# Fitting a minibinder to a GCN5-related acetyltransferase

The surface covered by this 64-residue minibinder combined an acidic helical rim, a hydrophobic patch and a set of strands flanked by loops. It belonged to a GCN5-related N-acetyltransferase from Maridesulfovibrio, possibly one domain of the full protein. Binding was never measured: all structures and outcomes described here are computational predictions.

Target sequence: MPKVHSAIISDFDKWIELAREVEPLFGPMADEPEFHEGLRQAINSGTAFCMKDGDSASSELLGGIIVFPEPNEIVWFAVAQKARGKGIGSILLDYAINQLSNERPIAVTTFAPEIESGKPAVNLYKKYGFKESKSGPINPAGIETVIMEKAPN

Starting binder sequence: MSDEEFERLKRLVESNPDLREYLRAQGFDVDLEKLSESERERLKQEVGRFYLANYSIASFAIDD

This is the structural model for those sequences.
């Protein structure tokens, strides 16, 4: 099983390829300058984490997760389709939780529970102790979201 | 930053009330024309952070 790494700038292009794969649920993202800037900052801050199927700059991302430590949030999480069903989501989520404070709630915005394509993510968050807290915004693809929170220890 | 990049940032701020609220909380004045070059770079960074979080709404994590 590959290990979780802090992404480096040479991973940027492969992260964009992962982002493009998930655009049908997230909306336009992969070619947006604002997403590029946000991703670059997360990589440079050491808060973008990934798993790769090899050790080179050309290696595909199996998944990626980004956190914002100051508000104590998970802000981006995707697992590549070819990498699903292999526990990669669990490994990334567990890693991200350990990078955040356990003395304050950890928050994430995800699909509303009635959205079929979002159920695997909601179920994974529930497995790690997250519970629905309140309504979230409508995402750029027009999909309803909720905010889930994991209580502090 | 270039004039073209700054005009793009201004249009994004003008068109999105949630972004304006976020930026006000970060200490930005509504009058973006008064920003220094270093403040314009900070604006770019904050806009990037805002948009990253808005694109993070969901995951395709499947685990068995």
């Amino acid at each position: 099983m590959p290990k979780v790494h802090s992404a480096i700038i040479s991973d940027f292009d492969k992260w964009i390829e992962l982002a493009r794969e998930v655009e049908p649920l997230f909306g336009p993202m992969a070619d947006e300058p604002e997403f590029h800037e946000g991703l670059r900052q997360a990589i440079n801050s050491g808060t973008a984490f990934c798993m790769k199927d090899g050790d080179s700059a050309s290696s595909e991302l199996l998944g990626g997760i980004i956190v914002f430590p100051e508000p104590n949030e998970i802000v981006w999480f995707a697992v590549a389709q070819k990498a699903r069903g292999k526990g990669i989501g669990s490994i990334l989520l567990d890693y991200a939780i350990n990078q955040l404070s356990n003395e304050r709630p950890i928050a994430v915005t995800t699909f509303a529970p009635e959205i079929e394509s979002g159920k695997p993510a909601v179920n994974l968050y529930k497995k790690y102790g997250f519970k629905e807290s309140k309504s979230g915004p409508i995402n750029p693809a027009g999909i309803e979201t909720v905010i889930m929170e994991k209580a502090p220890n | 930053m270039s004039d073209e990049e700054f005009e793009r940032l201004k249009r994004l701020v003008e068109s999105n009330p949630d972004l304006r609220e976020y930026l006000r909380a970060q200490g930005f004045d509504v009058d973006l024309e008064k920003l220094s070059e270093s403040e314009r770079e900070r604006l770019k960074q904050e806009v990037g952070r805002f948009y990253l979080a808005n694109y993070s709404i969901a995951s395709f994590a499947i685990d068995d």

The binder's first helix faced the rim at target E32, P33 and E34. Its third helix crossed the patch formed by target F35, I66, F68, V75 and W76, and its C-terminal tail reached toward the strands. Each round altered the running best, initially the starting design, and was compared with it. Substitutions always refer to the binder, and target residues are identified as such.

## The third helix and the start of the tail

Round 1 combined Y51H/A58W. Y51 had rested against target E34, and A58 against target F26. Predicted affinity fell. The histidine added target F35 and the tryptophan spread to target T109, F111, N139, P140 and T145, but binder A53 lost target V75. The bulky ring may have displaced the neighboring backbone, although either substitution could have been responsible.

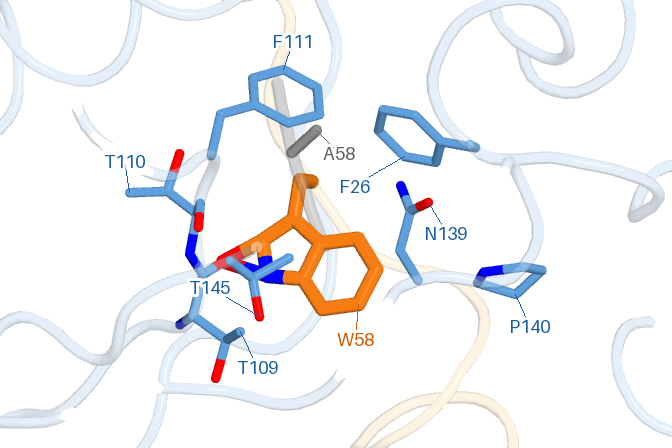
A58W beside target F26, T109, F111 and P140, with the old side chain gray, the new one orange and target residues blue. In every panel, a dashed line is a polar contact in that particular model; some don't hold up in repeat predictions, and the text doesn't count them.

In round 2, A53I enlarged an alanine that touched target V75. Predicted affinity was far lower. The isoleucine met target F68 instead, and binder Q45 lost its backbone hydrogen bond to target Q41. A larger residue here probably shifted the helix.

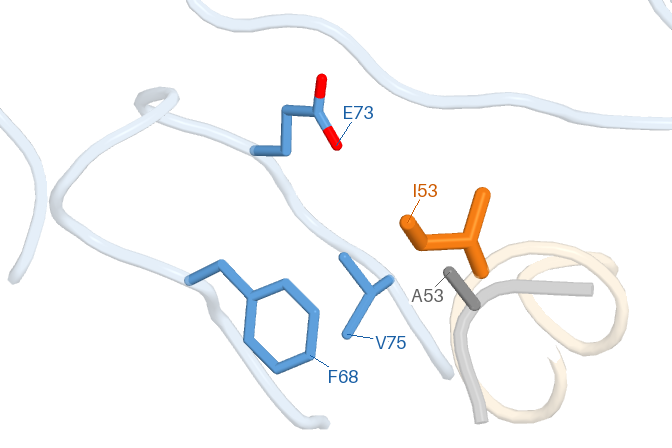
A53I with target F68, E73 and V75.

Round 3 tested S56Y, removing a serine that touched target V75 and hydrogen-bonded to its backbone. Predicted affinity rose, and the variant became the running best. The tyrosine lay against target M29, E32, E34 and F35, while binder S59 gained a backbone hydrogen bond with target F77. An aromatic ring with a polar tip plausibly suited this boundary between hydrophobic and acidic surface.

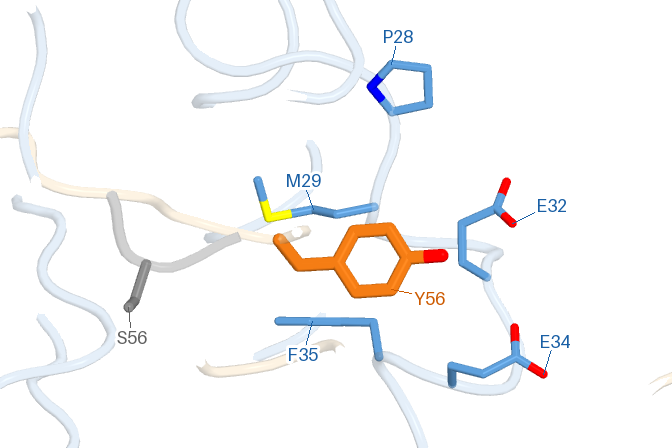
S56Y near target M29, E32, E34 and F35, with the old binder laid onto the new pose.

L52F/F60W followed in round 4. L52 had nestled among target F35, G38, I66, F68, V75 and W76; F60 had touched target L25, F26 and R84 and paired its backbone with target V79. The pair was predicted to impair binding severely. F52 added target L39, W60 switched its backbone bond to target F77, and binder A53 lost target V75. One or both sites may have lacked room for the larger residue.

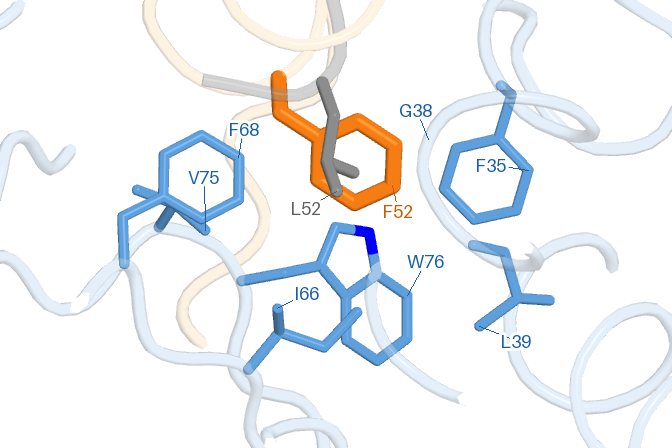
L52F among target F35, L39, I66, F68 and W76.

## The acidic rim and its neighbors

Round 5 introduced L12A/R49F, where L12 had contacted target E34 and R49 target F68. The variant was far inferior by the score. No reliable binding arrangement emerged, leaving no contacts from which to read a cause.

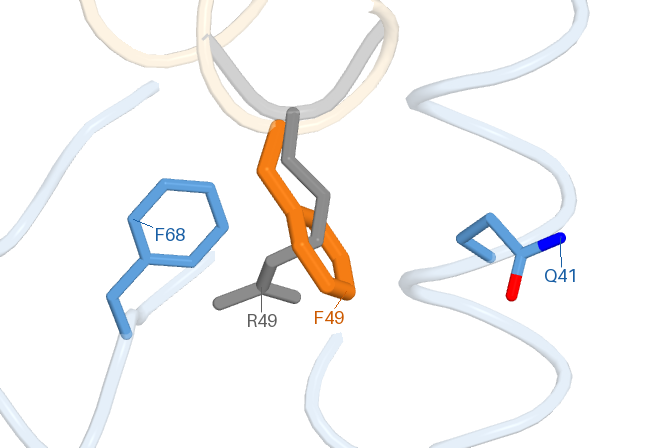
R49F with target Q41 and F68.

In round 6, Y51K replaced the tyrosine beside target E34. Predicted affinity was essentially unchanged, and Y51 was retained. The lysine formed salt bridges with target E32 and E34, and binder Y56 and I57 gained contacts, but S59 lost its backbone bond to target F77. Gains and losses may have canceled, particularly since exposed salt bridges compete with water.

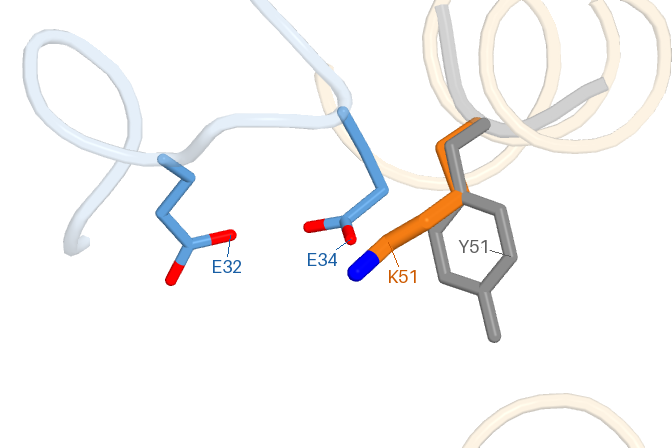
Y51K beside target E32 and E34.

Round 7 changed both ends of the binder with R8Q/D64Y. R8 had formed salt bridges with target E32 and E34 and touched target P33; D64 had met target G87 and hydrogen-bonded to target S90. Predicted affinity fell steeply. The glutamine made no lasting contact and the tyrosine only grazed target G85, so two polar anchors had gone at once and their contributions could not be separated.

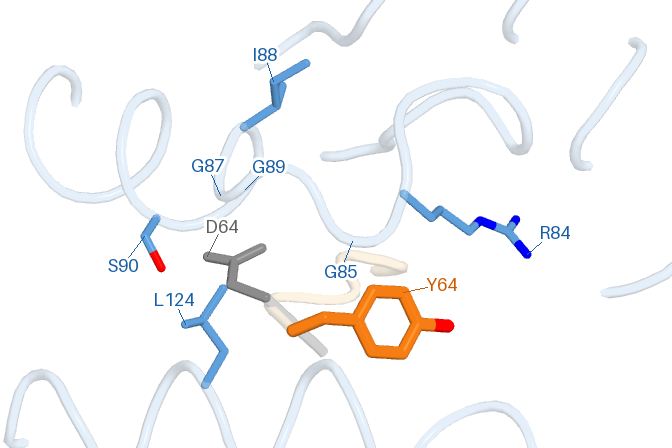
D64Y near target G85, G87 and S90.

## The tail and the flanks of the third helix

Round 8 made the single substitution A58E. The alanine had touched target F26 and W76 and shared a backbone hydrogen bond with target F77. Predicted affinity was lower. The glutamate contacted target F77 and hydrogen-bonded to target Y125, and binder I62 reached target P120, but the alanine's interactions disappeared. Placing a carboxylate among aromatic rings probably cost more than the new bond repaid.

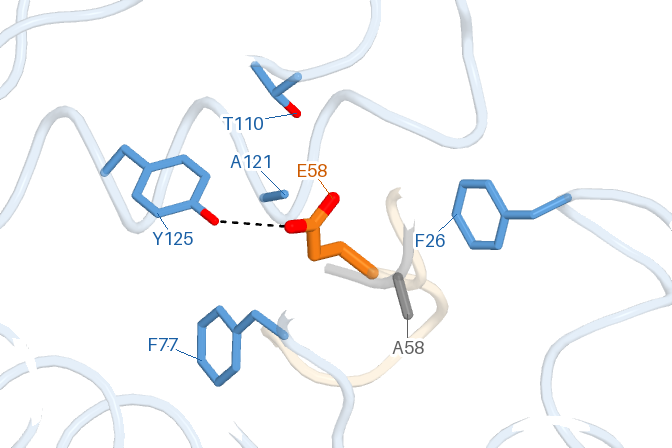
A58E near target F26, F77 and Y125, with the old binder laid onto the new pose.

L12N/R49A, in round 9, replaced the residues touching target E34 and F68, respectively. A large drop in predicted affinity followed. N12 hydrogen-bonded to target E34 and A49 still reached target F68, so the contacts explained little. The long side chains of leucine and arginine may have supplied more useful packing.

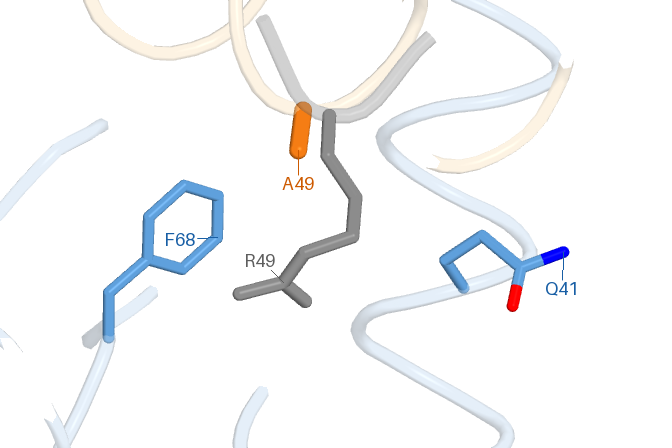
R49A with target Q41 and F68.

Round 10 paired Y55I/A58G. Y55 had leaned on target P140, while A58 still met target F26, W76 and F77. The pair was predicted to improve binding and was carried forward. Both new residues touched the target only lightly, but binder I57 gained target P137 and a backbone hydrogen bond to target N139. Binder S59 traded its backbone bond with target F77 for packing against it. Smaller residues, perhaps helped by glycine's flexibility, may have let their neighbors settle, though neither substitution was tested alone.

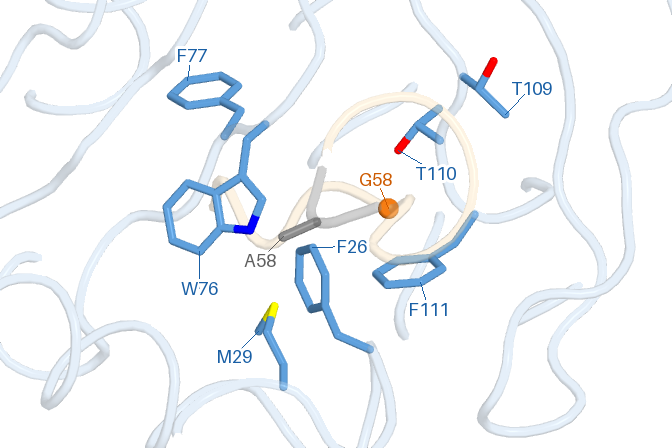
A58G amid target F26, W76, F77, T110 and F111.

Round 11 examined K44L/Y56F. K44 had formed a salt bridge with target E37, close to the like charge of target R40, and Y56 had lain against target M29, E34 and F35. The variant was inferior by the score. The leucine touched target E37 without a charge to pair with it, whereas the phenylalanine kept the ring's contacts and added target E32. Losing the salt bridge was a plausible cause, but the missing hydroxyl could also have mattered.

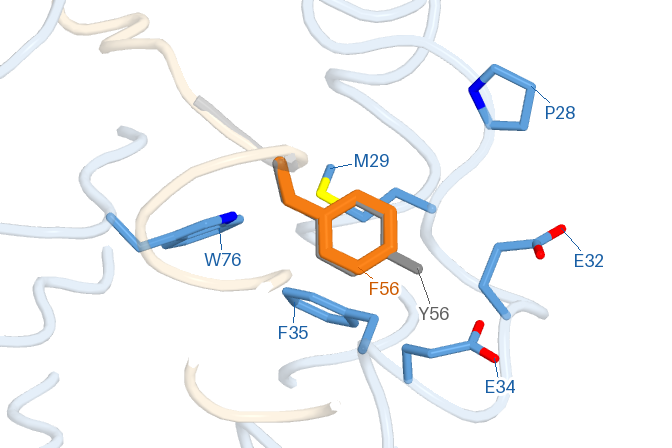
Y56F beside target M29, E32, E34 and F35.

In round 12, R49F/G58A replaced the arginine on target F68 and the glycine that skimmed target F26, F77 and T109 to F111. Predicted affinity fell sharply. F49 added target Q41, and A58 recovered its earlier contacts, including the backbone bond to target F77. Binder I57, however, lost target T145 and its bond to target N139. This suggested that position 58 influenced how the tail lay, without establishing that it caused the decline.

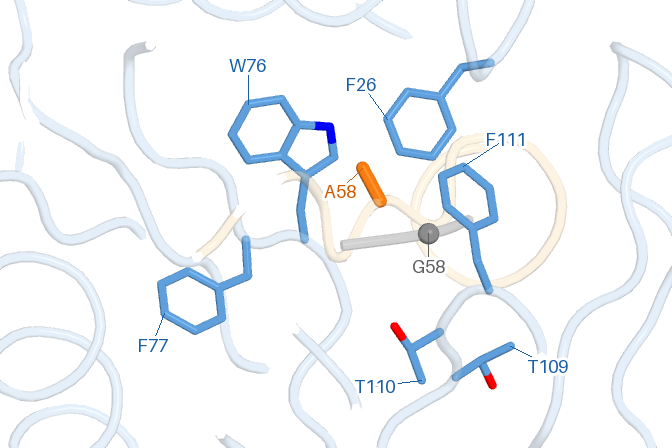
G58A among target F26, W76, F77 and T110.

Round 13 tried R49F/F60Y, again replacing the arginine on target F68. F60 now touched target V22 and L25, its backbone paired with target F77 and V79. Predicted affinity was much lower. F49 added target Q41, and Y60 added target F26 and F111 while keeping the backbone bonds. The contacts gave no clear cause, but four different pairs lacking R49 had now fared badly, implicating the arginine without isolating it.

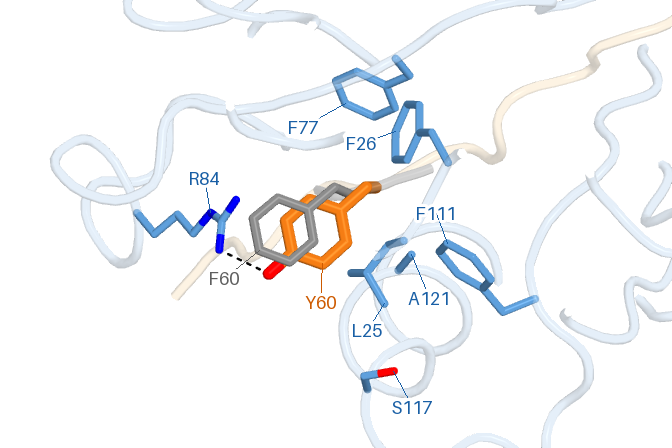
F60Y near target L25, F26, F77 and F111.

## The hydrophobic patch, the rim and the end of the tail

Y51Q/L52H, in round 14, altered the tyrosine beside target E34 and the leucine at the center of the hydrophobic patch. The combination was predicted to impair binding greatly, and the binder could not be placed with confidence. Because position 51 had tolerated lysine, burying a polar histidine at 52 was the likelier problem.

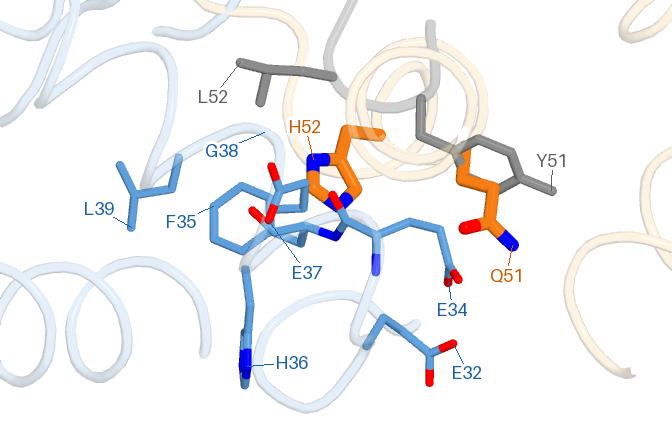
Y51Q/L52H near target E34, F35, G38 and L39, with the variant laid onto the earlier design's pose.

Round 15 applied R8E/A61I to the arginine bridging target E32 and E34 and the alanine touching target F77. Predicted affinity fell a long way. E8 put a negative charge next to target E34. I61 added target V79, A121 and L124, but binder S59 lost a backbone hydrogen bond to target T110. Repulsion at the rim was a likely contributor, as was crowding in the tail.

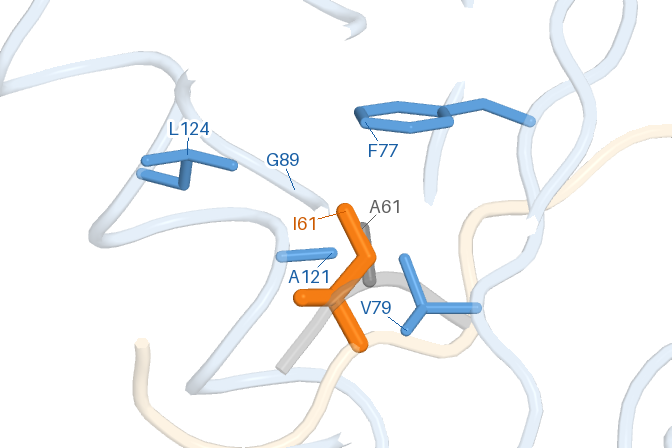
A61I among target F77, V79, A121 and L124.

Round 16 brought A53L/I62Y. A53 had contacted target F68 and V75, and I62 target R84 and P120. Predicted affinity was lower. Y62 kept the same partners, L53 added target P71, and binder D63 gained a salt bridge with target K127. Yet binder L52 lost target I66, V75 and W76. As in round 2, extra bulk at 53 appeared to disturb the seating of the helix.

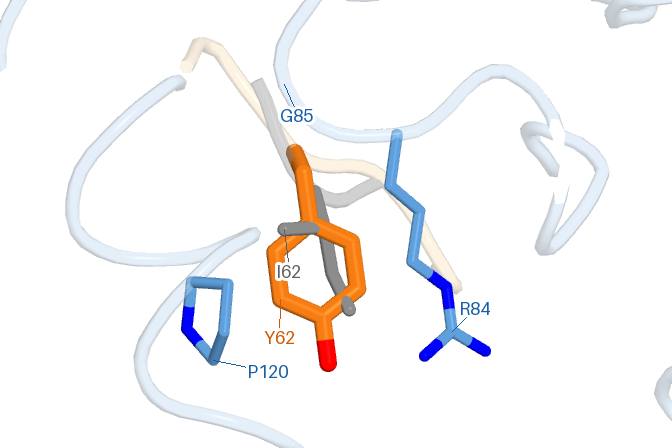
I62Y with target R84, G85 and P120.

In round 17, Q45V/Y51K replaced the glutamine that had a backbone hydrogen bond to target Q41 and the tyrosine on target E34. The result was greatly inferior by the score. V45 touched target Q41 without the bond, and K51 formed a salt bridge with target E32. Despite some new contacts elsewhere, binder L52, A53 and Y56 each lost a hydrophobic partner. Y51K alone had been neutral in an earlier design, so suspicion fell on valine, which is also a poor helix former.

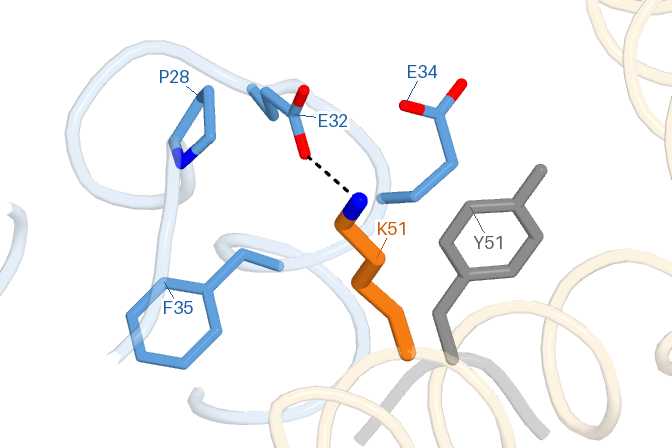
Y51K near target E32, E34 and F35.

Round 18 combined R8L/Q45H, at the residues linked to target E32 and E34 and to target Q41, respectively. Predicted affinity was far lower, and no dependable complex was obtained. Leucine could not have replaced the arginine's salt bridges, but the histidine's share in the outcome remained unknown.

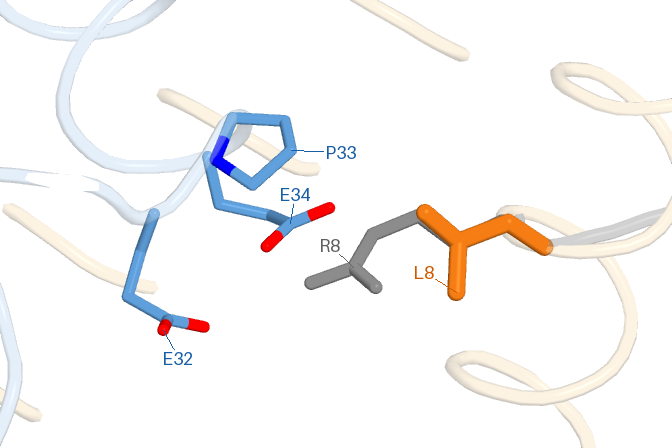
R8L beside target E32, P33 and E34, with the variant laid onto the earlier design's pose.

Round 19 tested K44R/F60V. K44 had paired with target E37 near target R40, while F60 had touched target V22 and L25 and made backbone bonds with target F77 and V79. Predicted affinity rose, and both substitutions were kept. R44 preserved the salt bridge without the close approach to target R40. V60 retained the backbone bonds and added target F26 and A78, and binder I55 settled against target P140. Reduced repulsion and valine's preference for an extended backbone could each have helped.

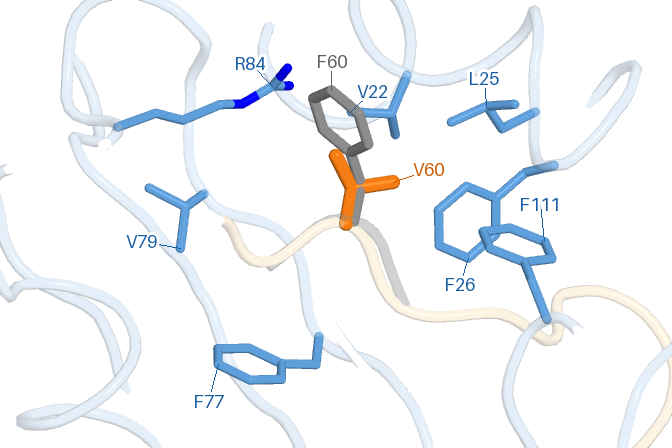
F60V among target V22, L25, F26, F77 and V79.

## What the target favors

The best design overall carried K44R/Y55I/S56Y/A58G/F60V. Its predicted affinity was far higher than that of the starting design, and its interface was modelled with confidence.

Final binder sequence: MSDEEFERLKRLVESNPDLREYLRAQGFDVDLEKLSESERERLRQEVGRFYLANIYIGSVAIDD

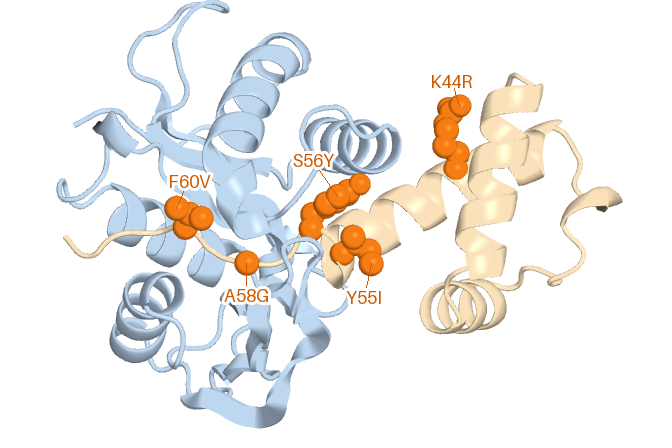
The whole final complex, with the target pale blue, the binder pale orange and the side chains that differ from the start as orange spheres.

On the helices, the predictions favored leucine at binder position 52, filling the patch around target F35, I66, F68, V75 and W76, with a small alanine beside it at 53. They also favored positive residues at 8 and 44, facing target E32, E34 and E37. L12, Q45 and R49 appeared worth keeping, the last lying against target F68 and hydrogen-bonding to the backbone of target E70. Of these helical positions, only 53 was tested alone.

In the tail, the clearest gain came from tyrosine at 56, against target M29, E34 and F35. Glycine at 58 and valine at 60 were favored, each with a partner substitution, in a tail whose backbone bonded to target F77, V79, T110, A121 and N139 and whose D64 bonded to target G87 and S90.

The predictions argued against bulk at 53, large or charged residues at 58, aromatic or polar replacements at 52, and loss of positive charge opposite the acidic rim. A larger side chain often touched more of the target while predicted affinity fell, so each new contact had to be weighed against what its neighbors lost.